Student: What is the target?

Tutor: It is cytokinin riboside 5'-monophosphate phosphoribohydrolase from Prevotella sp. CAG:755, or possibly one domain of it.

Student: Here is the target sequence: MTNIGVYLSSKTDVAPEIKDATEAFGQWLGQTHKTLVYGGSRCGMMEVLARAVKKNGGRVFGVVPQSIVERNLVSETIDVEFRCTDLNDRKAIMLRESEAFVALPGGIGTLDEIFTTAASYVFGMHTKPLILFNVNGFWKPLIDMINNLKSQGVITEKTHEAIHVADSITELTALLDA

And here is the 63-residue starting minibinder: MLEFENVREASKWIIDELLGDPRVRRLIITHGREVGLPIFRKLFYESPESEIVIVRLLNPDEN

Backbone model:
């Protein structure tokens, strides 16, 4: 079974297309018997994703900071709970336990995870693919920023090798199955 | 005492072996201080008769 790390929003009040994409991806992960590796919180899109995976026959690994455990916010969908001490520990465990990564629409925590994963790749710490799921163009500002940094000579082609983009669920799943 | 080359191999073995038990609903994996060590020499196992199994990954110099 393939372990897919997923970075995404903890928010509930997202655009409908973000929720639909989150559910569709969770359904695909479950139907193909993948293992979800994610932040483990019973919040917003994180719970939407985990429920979709579990409902459809997949396995759920949550990487949960102690503070979330103490607040009783751990998702009940989780089959394997990796307890971690802080956000840096969480990212390290996600990098270790995942074989590929997907960033769904999200905020600052998702960006932190995207950049940590991409930087680790660029510095030779892993060879695992990272795919931005560009739901309705959500990630275009980030993609434009990365292109601009390359045009200014402060990053190399290795960063573009680290980060793939899928504009549809079909492109996303094709990249994960490649 | 089980020894593994790295944390990932340890977690994979633990998941494959312990999550297969029909009595186990959830596996909780915790660890002591991790200082870039590629090898775990000790495995601590608690609560074998519950739906939730807690496993503590130990560094080679922990009890």
């Amino acid at each position: 079974m393939t372990n897919i790390g997923v970075y995404l929003s903890s928010k509930t009040d997202v655009a409908p297309e973000i929720k639909d994409a989150t559910e569709a991806f969770g359904q695909w992960l479950g139907q193909t018997h993948k293992t979800l590796v994610y932040g483990g919180s019973r919040c917003g899109m994180m719970e939407v994703l985990a429920r979709a995976v579990k409902k459809n026959g997949g396995r759920v690994f949550g990487v949960v900071p102690q503070s979330i455990v103490e607040r009783n916010l751990v998702s009940e969908t989780i089959d394997v709970e990796f307890r971690c001490t802080d956000l840096n520990d969480r990212k390290a465990i996600m990098l270790r336990e995942s074989e590929a990564f997907v960033a769904l629409p999200g905020g600052i925590g998702t960006l932190d995870e995207i950049f940590t994963t991409a930087a680790s790749y660029v510095f030779g710490m892993h060879t695992k693919p990272l795919i931005l799921f560009n739901v309705n163009g959500f990630w275009k500002p980030l993609i434009d920023m990365i292109n601009n940094l390359k045009s200014q000579g402060v990053i190399t082609e290795k960063t573009h090798e680290a980060i793939h983009v899928a504009d549809s669920i079909t492109e996303l799943t094709a990249l994960l199955d490649a | 005492m089980l020894e593994f080359e790295n944390v990932r191999e340890a977690s994979k073995w633990i998941i494959d072996e312990l999550l297969g038990d029909p009595r186990v609903r959830r596996l909780i994996i915790t660890h002591g201080r991790e200082v870039g060590l590629p090898i775990f020499r000790k495995l601590f196992y608690e609560s074998p008769e519950s739906e939730i199994v807690i496993v503590r990954l130990l560094n080679p110099d922990e009890n």

Where do they meet?

Tutor: The binder's first strand pairs with the target's backbone from Asp79 to Arg83, while its first helix covers the target's Phe61, Val80 and Phe82 and reaches Arg96 and Glu97. All structures and outcomes here are computed, with nothing measured in a lab.

Student: What's the binding verdict on Glu5Arg with Leu37Ile? These binder residues, in a loop and the second strand, have no steady target contact.

Tutor: Indifferent: no real change is predicted. Neither replacement engages the target, which probably explains it. We keep the starting design.

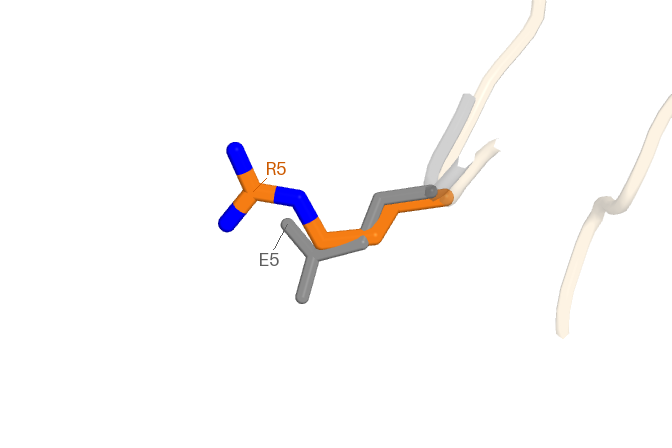
Glu5Arg, with no target residue near enough to draw; close-ups show old side chains in gray, new ones in orange and target residues in blue. Throughout, dashed lines are the polar contacts of just the one model drawn; a bond that most other predictions lack is treated as absent in the text.

Student: Do Ser11Val and Lys42Ile damage the interface? Helical Ser11 rests on the target's Phe82 and hydrogen-bonds to its Glu97; Lys42, in the second strand, has no lasting contact.

Tutor: No, they likely benefit binding, and this becomes the working design. Val11 keeps only Phe82, Ile42 stays clear, and the binder's Arg8 stops packing against the target's Arg96 and Glu97. A compact nonpolar group may suit that aromatic ring, though neither mutation is isolated.

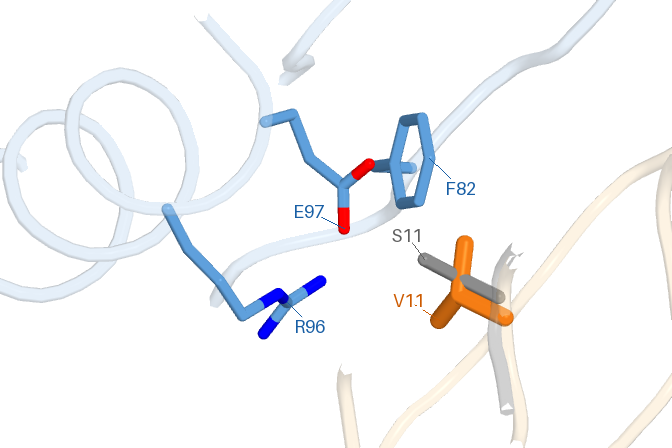
Ser11Val beside the target's Phe82, Arg96 and Glu97.

Student: Would I regret ordering Val11Ala, Leu19Phe and Val35Arg together? Val11 sits on the target's Phe82, helical Leu19 grazes its Arg59, Asp79 and Val80, and Val35 is in a loop without steady contact.

Tutor: Probably; predicted binding gets far worse, so we drop them. No reliable bound structure emerges. Alanine may be too small to cover the target's Phe82, but any of the three could contribute.

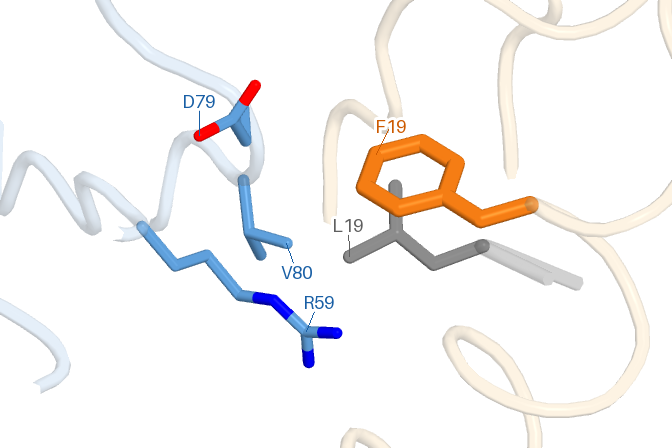
Leu19Phe with the target's Arg59, Asp79 and Val80.

Student: True or false: Ile29Tyr with Thr30Trp would favor binding. In the first strand, Ile29 lies against the target's Val80 and Phe82 and pairs with its Glu81 and Arg83 backbone; Thr30 leans on that Arg83.

Tutor: False; the pair is predicted to disfavor binding heavily and is discarded. The binder's placement becomes uncertain. Two bulky rings may crowd the strand pairing, and both replace beta-branched residues, which suit strands.

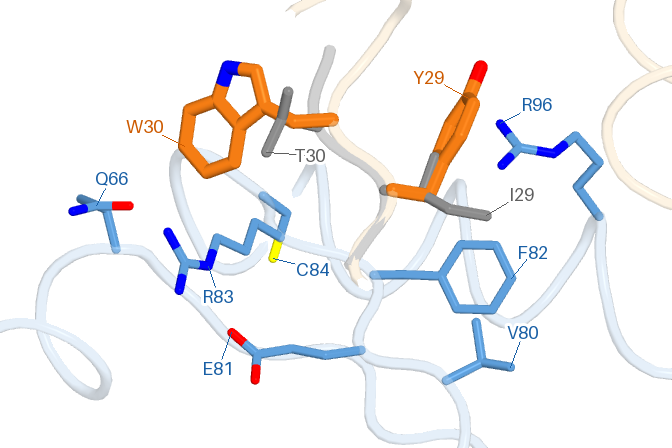
Ile29Tyr and Thr30Trp amid the target's Gln66, Val80 to Cys84, and Arg96.

Student: Do Ile15Glu and Leu19Gln undermine what the working design does well? Helical Ile15 covers the target's Phe61 and Val80, and Leu19 brushes the same patch's edge.

Tutor: Yes, severely, in the prediction, so we leave them out. Again there is no trustworthy pose. Burying charged or polar groups against a greasy surface is probably too costly.

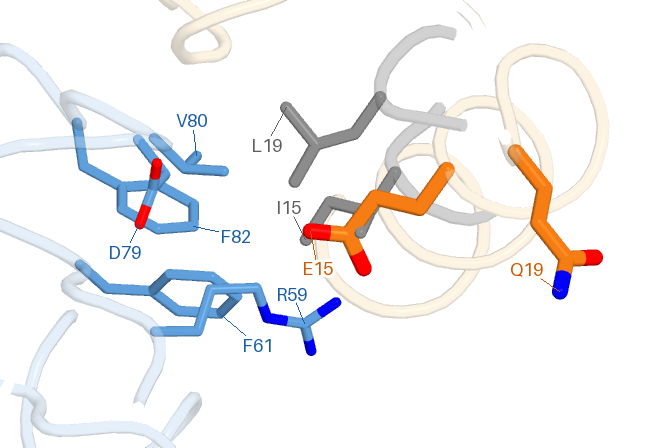
Ile15Glu and Leu19Gln laid onto the earlier design's pose, with the target's Arg59, Phe61, Asp79, Val80 and Phe82.

Student: Is Arg26Lys with Leu27Met and Val35Pro an improvement? Arg26, in the first strand, hydrogen-bonds to the target's Ser75, Glu76 and Ile78 backbone and forms salt bridges with its Glu76 and Glu81. Leu27 touches the target's Val80 and pairs with its Asp79 and Glu81; Val35 makes no steady contact.

Tutor: No, it's a predicted step backward, and the working design stands. Lys26 holds only the target's Glu81, Met27 loses the Asp79 pairing, and Pro35 stays clear. Lysine keeps the charge but probably cannot reproduce arginine's spread of hydrogen bonds, though the other mutations may matter too.

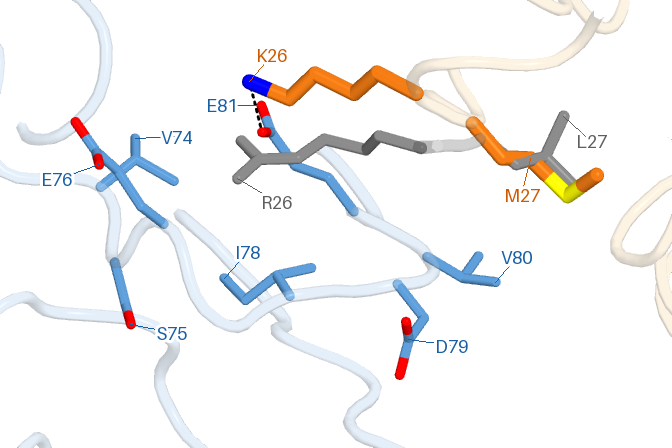
Arg26Lys and Leu27Met near the target's Val74, Ser75, Glu76 and Ile78 to Glu81.

Student: What's the verdict on Arg8Lys with Glu34Arg? Helical Arg8 now just skims the target's Arg96, and loop residue Glu34 has no regular partner.

Tutor: Indifferent: predicted binding is about the same, so neither is kept. Lys8 sits near the target's like-charged Lys128, apparently at little cost, and Arg34 finds no partner.

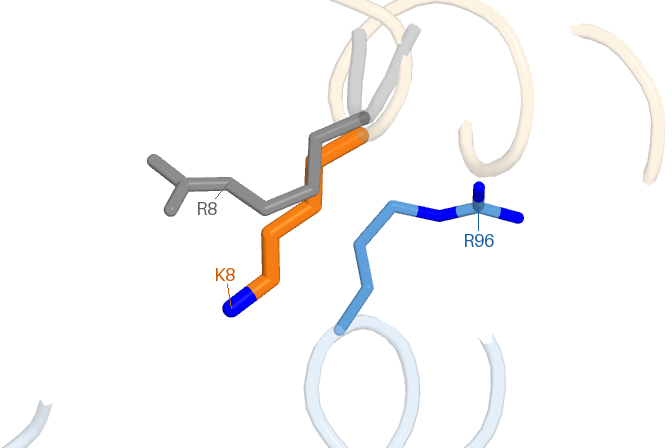
Arg8Lys next to the target's Arg96.

Student: Do His31Arg, Glu34Ala and Val35Arg damage the interface? His31, in the first strand, lightly touches the target's Arg83 and Ile93; the two loop residues have no steady contacts.

Tutor: No, they likely benefit binding, and all three join the working design. Arg31 forms a salt bridge with the target's Asp89, while Ala34 and Arg35 remain unengaged. The longer, positive side chain may help, but the credit can't be divided.

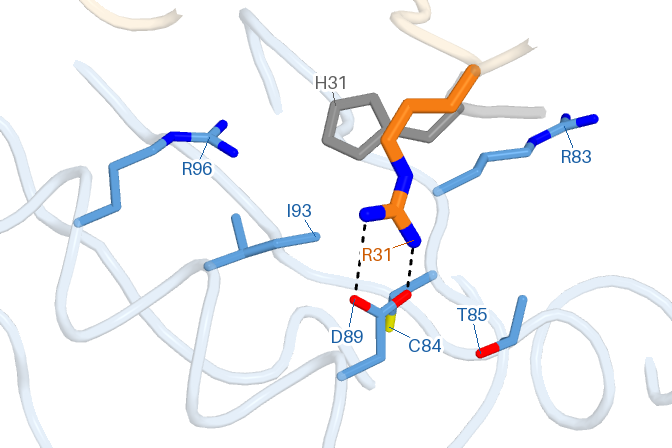
His31Arg with the target's Arg83, Cys84, Thr85, Asp89, Ile93 and Arg96.

Student: Would I regret Leu19Phe with Ile54Val? Leu19 still grazes the target's Arg59, Asp79 and Val80; Ile54, in the third strand, has no steady contact.

Tutor: Probably; modelled binding gets worse, so we pass. Phe19 packs against all three, and Val54 against none. However, the binder's Ile15 loses the target's Val80, and its Arg26 loses a hydrogen bond to Glu76 and packing on Ile78. Either mutation might shift the fit.

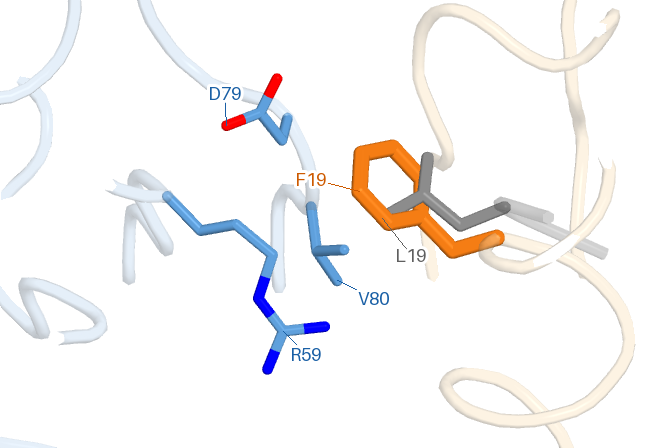
Leu19Phe near the target's Arg59, Asp79 and Val80.

Student: True or false: Leu19Phe with Pro38Val would favor binding. Leu19 starts with the same light contacts, and Pro38, in the second strand, has no steady ones.

Tutor: True, by a large predicted margin, making this the working design. Phe19 settles on the target's Asp79 and Val80, and the binder's Arg8 and Asn63 gain packing against its Arg96. Val38 makes no contact but may steady the binder's sheet by restoring the backbone NH that proline lacks. Since Phe19 also appears in poorer designs, its value seems to depend on context.

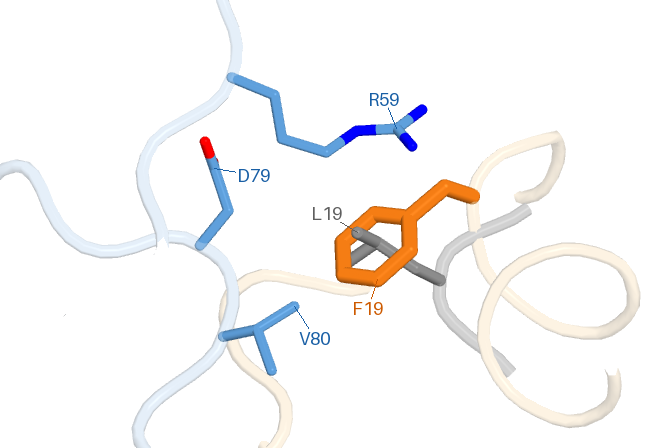
Leu19Phe alongside the target's Arg59, Asp79 and Val80.

Student: Do Ile14Gly and Arg41Glu undermine the working design? They sit in the first helix and second strand, neither in steady contact with the target.

Tutor: No, they are predicted to build on it, and both are carried forward. The contacts don't explain why: neither new residue engages the target, and the binder's Arg8, Leu27 and Arg31 lose their side-chain contacts with the target's Arg96, Val80 and Asp89, respectively.

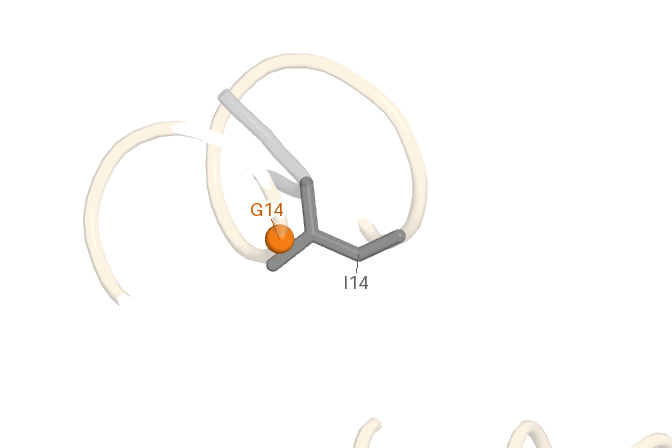
Ile14Gly, with no target residue close enough to show.

Student: Is Asn6Thr with Asn63Asp an improvement? Both are loop positions; Asn6 has no steady partner, and Asn63 rests against the target's Arg96.

Tutor: No, it's predicted to be on par, so both asparagines stay. Thr6 remains unengaged, and Asp63 keeps the packing without forming a salt bridge, which may be why its charge adds nothing evident.

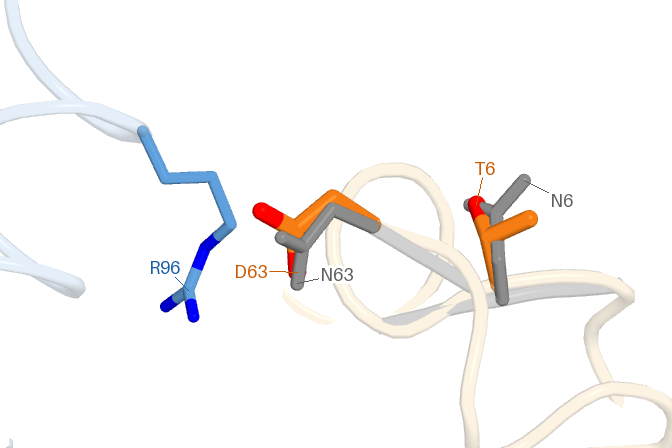
Asn63Asp and Asn6Thr with the target's Arg96.

Student: What's the verdict on Ile15Ser with Phe19Leu? Ile15 covers the target's Phe61 and Val80, and Phe19 its Asp79 and Val80.

Tutor: Unfavorable: weaker binding is predicted, and we keep neither. Ser15 trades its packing for a backbone hydrogen bond to the target's Arg59, while Leu19 packs against Arg59, Asp79 and Val80. As with Ile15Glu, losing nonpolar cover is a plausible cause, though position 19 changes both times.

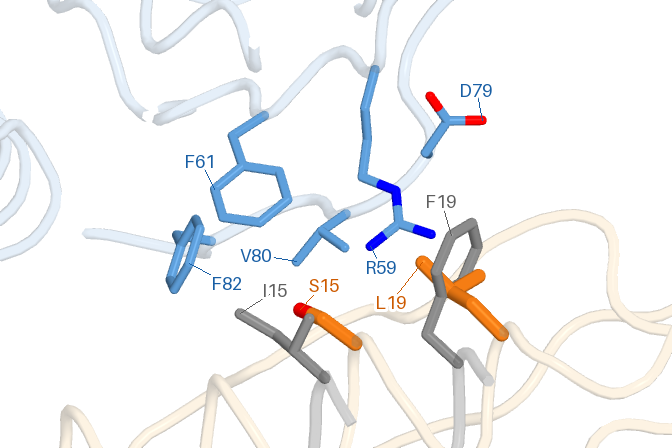
Phe19Leu and Ile15Ser with the target's Arg59, Phe61, Asp79, Val80 and Phe82.

Student: Do Val11Met and Arg26Trp damage the interface? Val11 rests on the target's Phe82, while Arg26 grips its Ser75, Glu76 and Ile78 backbone and forms a salt bridge with Glu81.

Tutor: Yes, binding likely suffers, so the working design stands. Met11 still meets the target's Phe82, but Trp26 only packs and hydrogen-bonds with Glu81, and the binder's Ile15 slips off Val80. As with Arg26Lys, releasing the target's loop may be the cost.

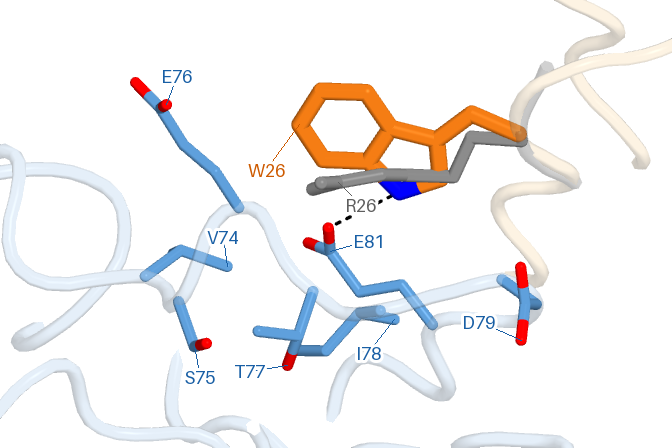
Arg26Trp beside the target's Val74 to Asp79 and Glu81.

Student: Would I regret Ile28Thr with Gly32His? Ile28, in the first strand, lies against the target's Glu81 and Arg83; loop residue Gly32 has no steady contact.

Tutor: Not really; predicted binding is essentially unchanged, and neither is adopted. Thr28 keeps both contacts, perhaps because it too is beta-branched. His32 finds no partner, and a new salt bridge from the binder's Arg33 to the target's Asp89 brings no evident gain.

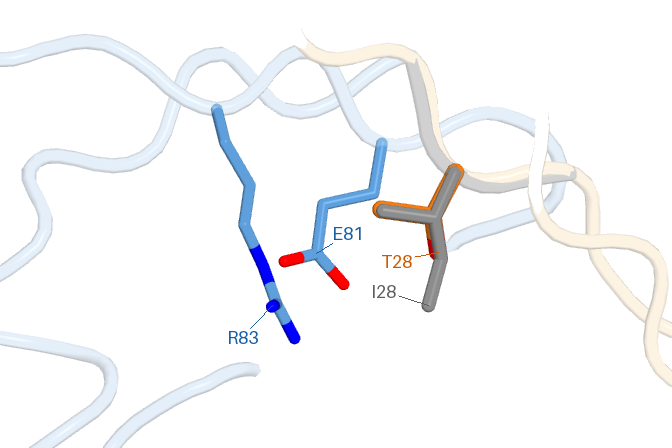
Ile28Thr with the target's Glu81 and Arg83.

Student: Which design comes out best overall?

Tutor: The one carrying Ser11Val, Ile14Gly, Leu19Phe, His31Arg, Glu34Ala, Val35Arg, Pro38Val, Arg41Glu and Lys42Ile. It is predicted to bind far better than the start, with a confidently modelled interface.

Its sequence is: MLEFENVREAVKWGIDELFGDPRVRRLIITRGRARGLVIFEILFYESPESEIVIVRLLNPDEN

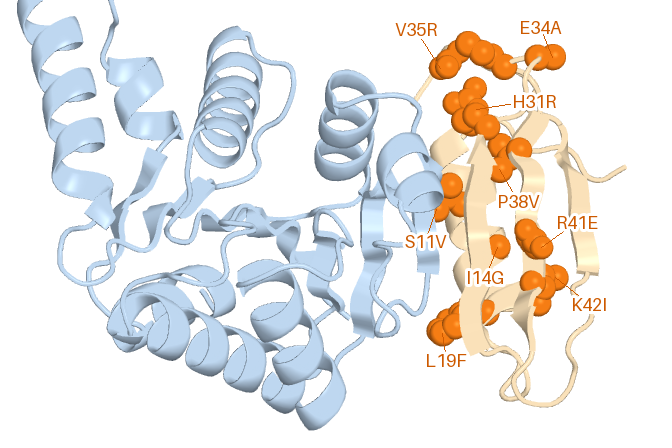
The whole final complex, with the target pale blue, the binder pale orange and side chains that differ from the start as orange spheres.

Student: So what does this target want from a binder?

Tutor: The predictions favor a strand that pairs, through binder positions 27 and 29, with the target's Asp79, Glu81 and Arg83 backbone. They favor nonpolar cover for the target's Phe61, Val80 and Phe82: valine at binder position 11, isoleucine at 15 and 29, and, depending on context, phenylalanine at 19. Arginine at 26 suits the target's loop backbone and Glu81, while position 28 accepts isoleucine or threonine. The binder's Val7, Arg8 and Asn63 meet the target's Arg96, with similar replacements tolerated at 8 and 63.

Since mutations come in groups, the warnings are inferences: avoid polar residues at binder position 15, bulky rings at 29 and 30, shrinking Val11 and replacing Arg26. Extra salt bridges need not help, and every predicted gain includes mutations without steady target contact, so the supporting fold deserves attention too.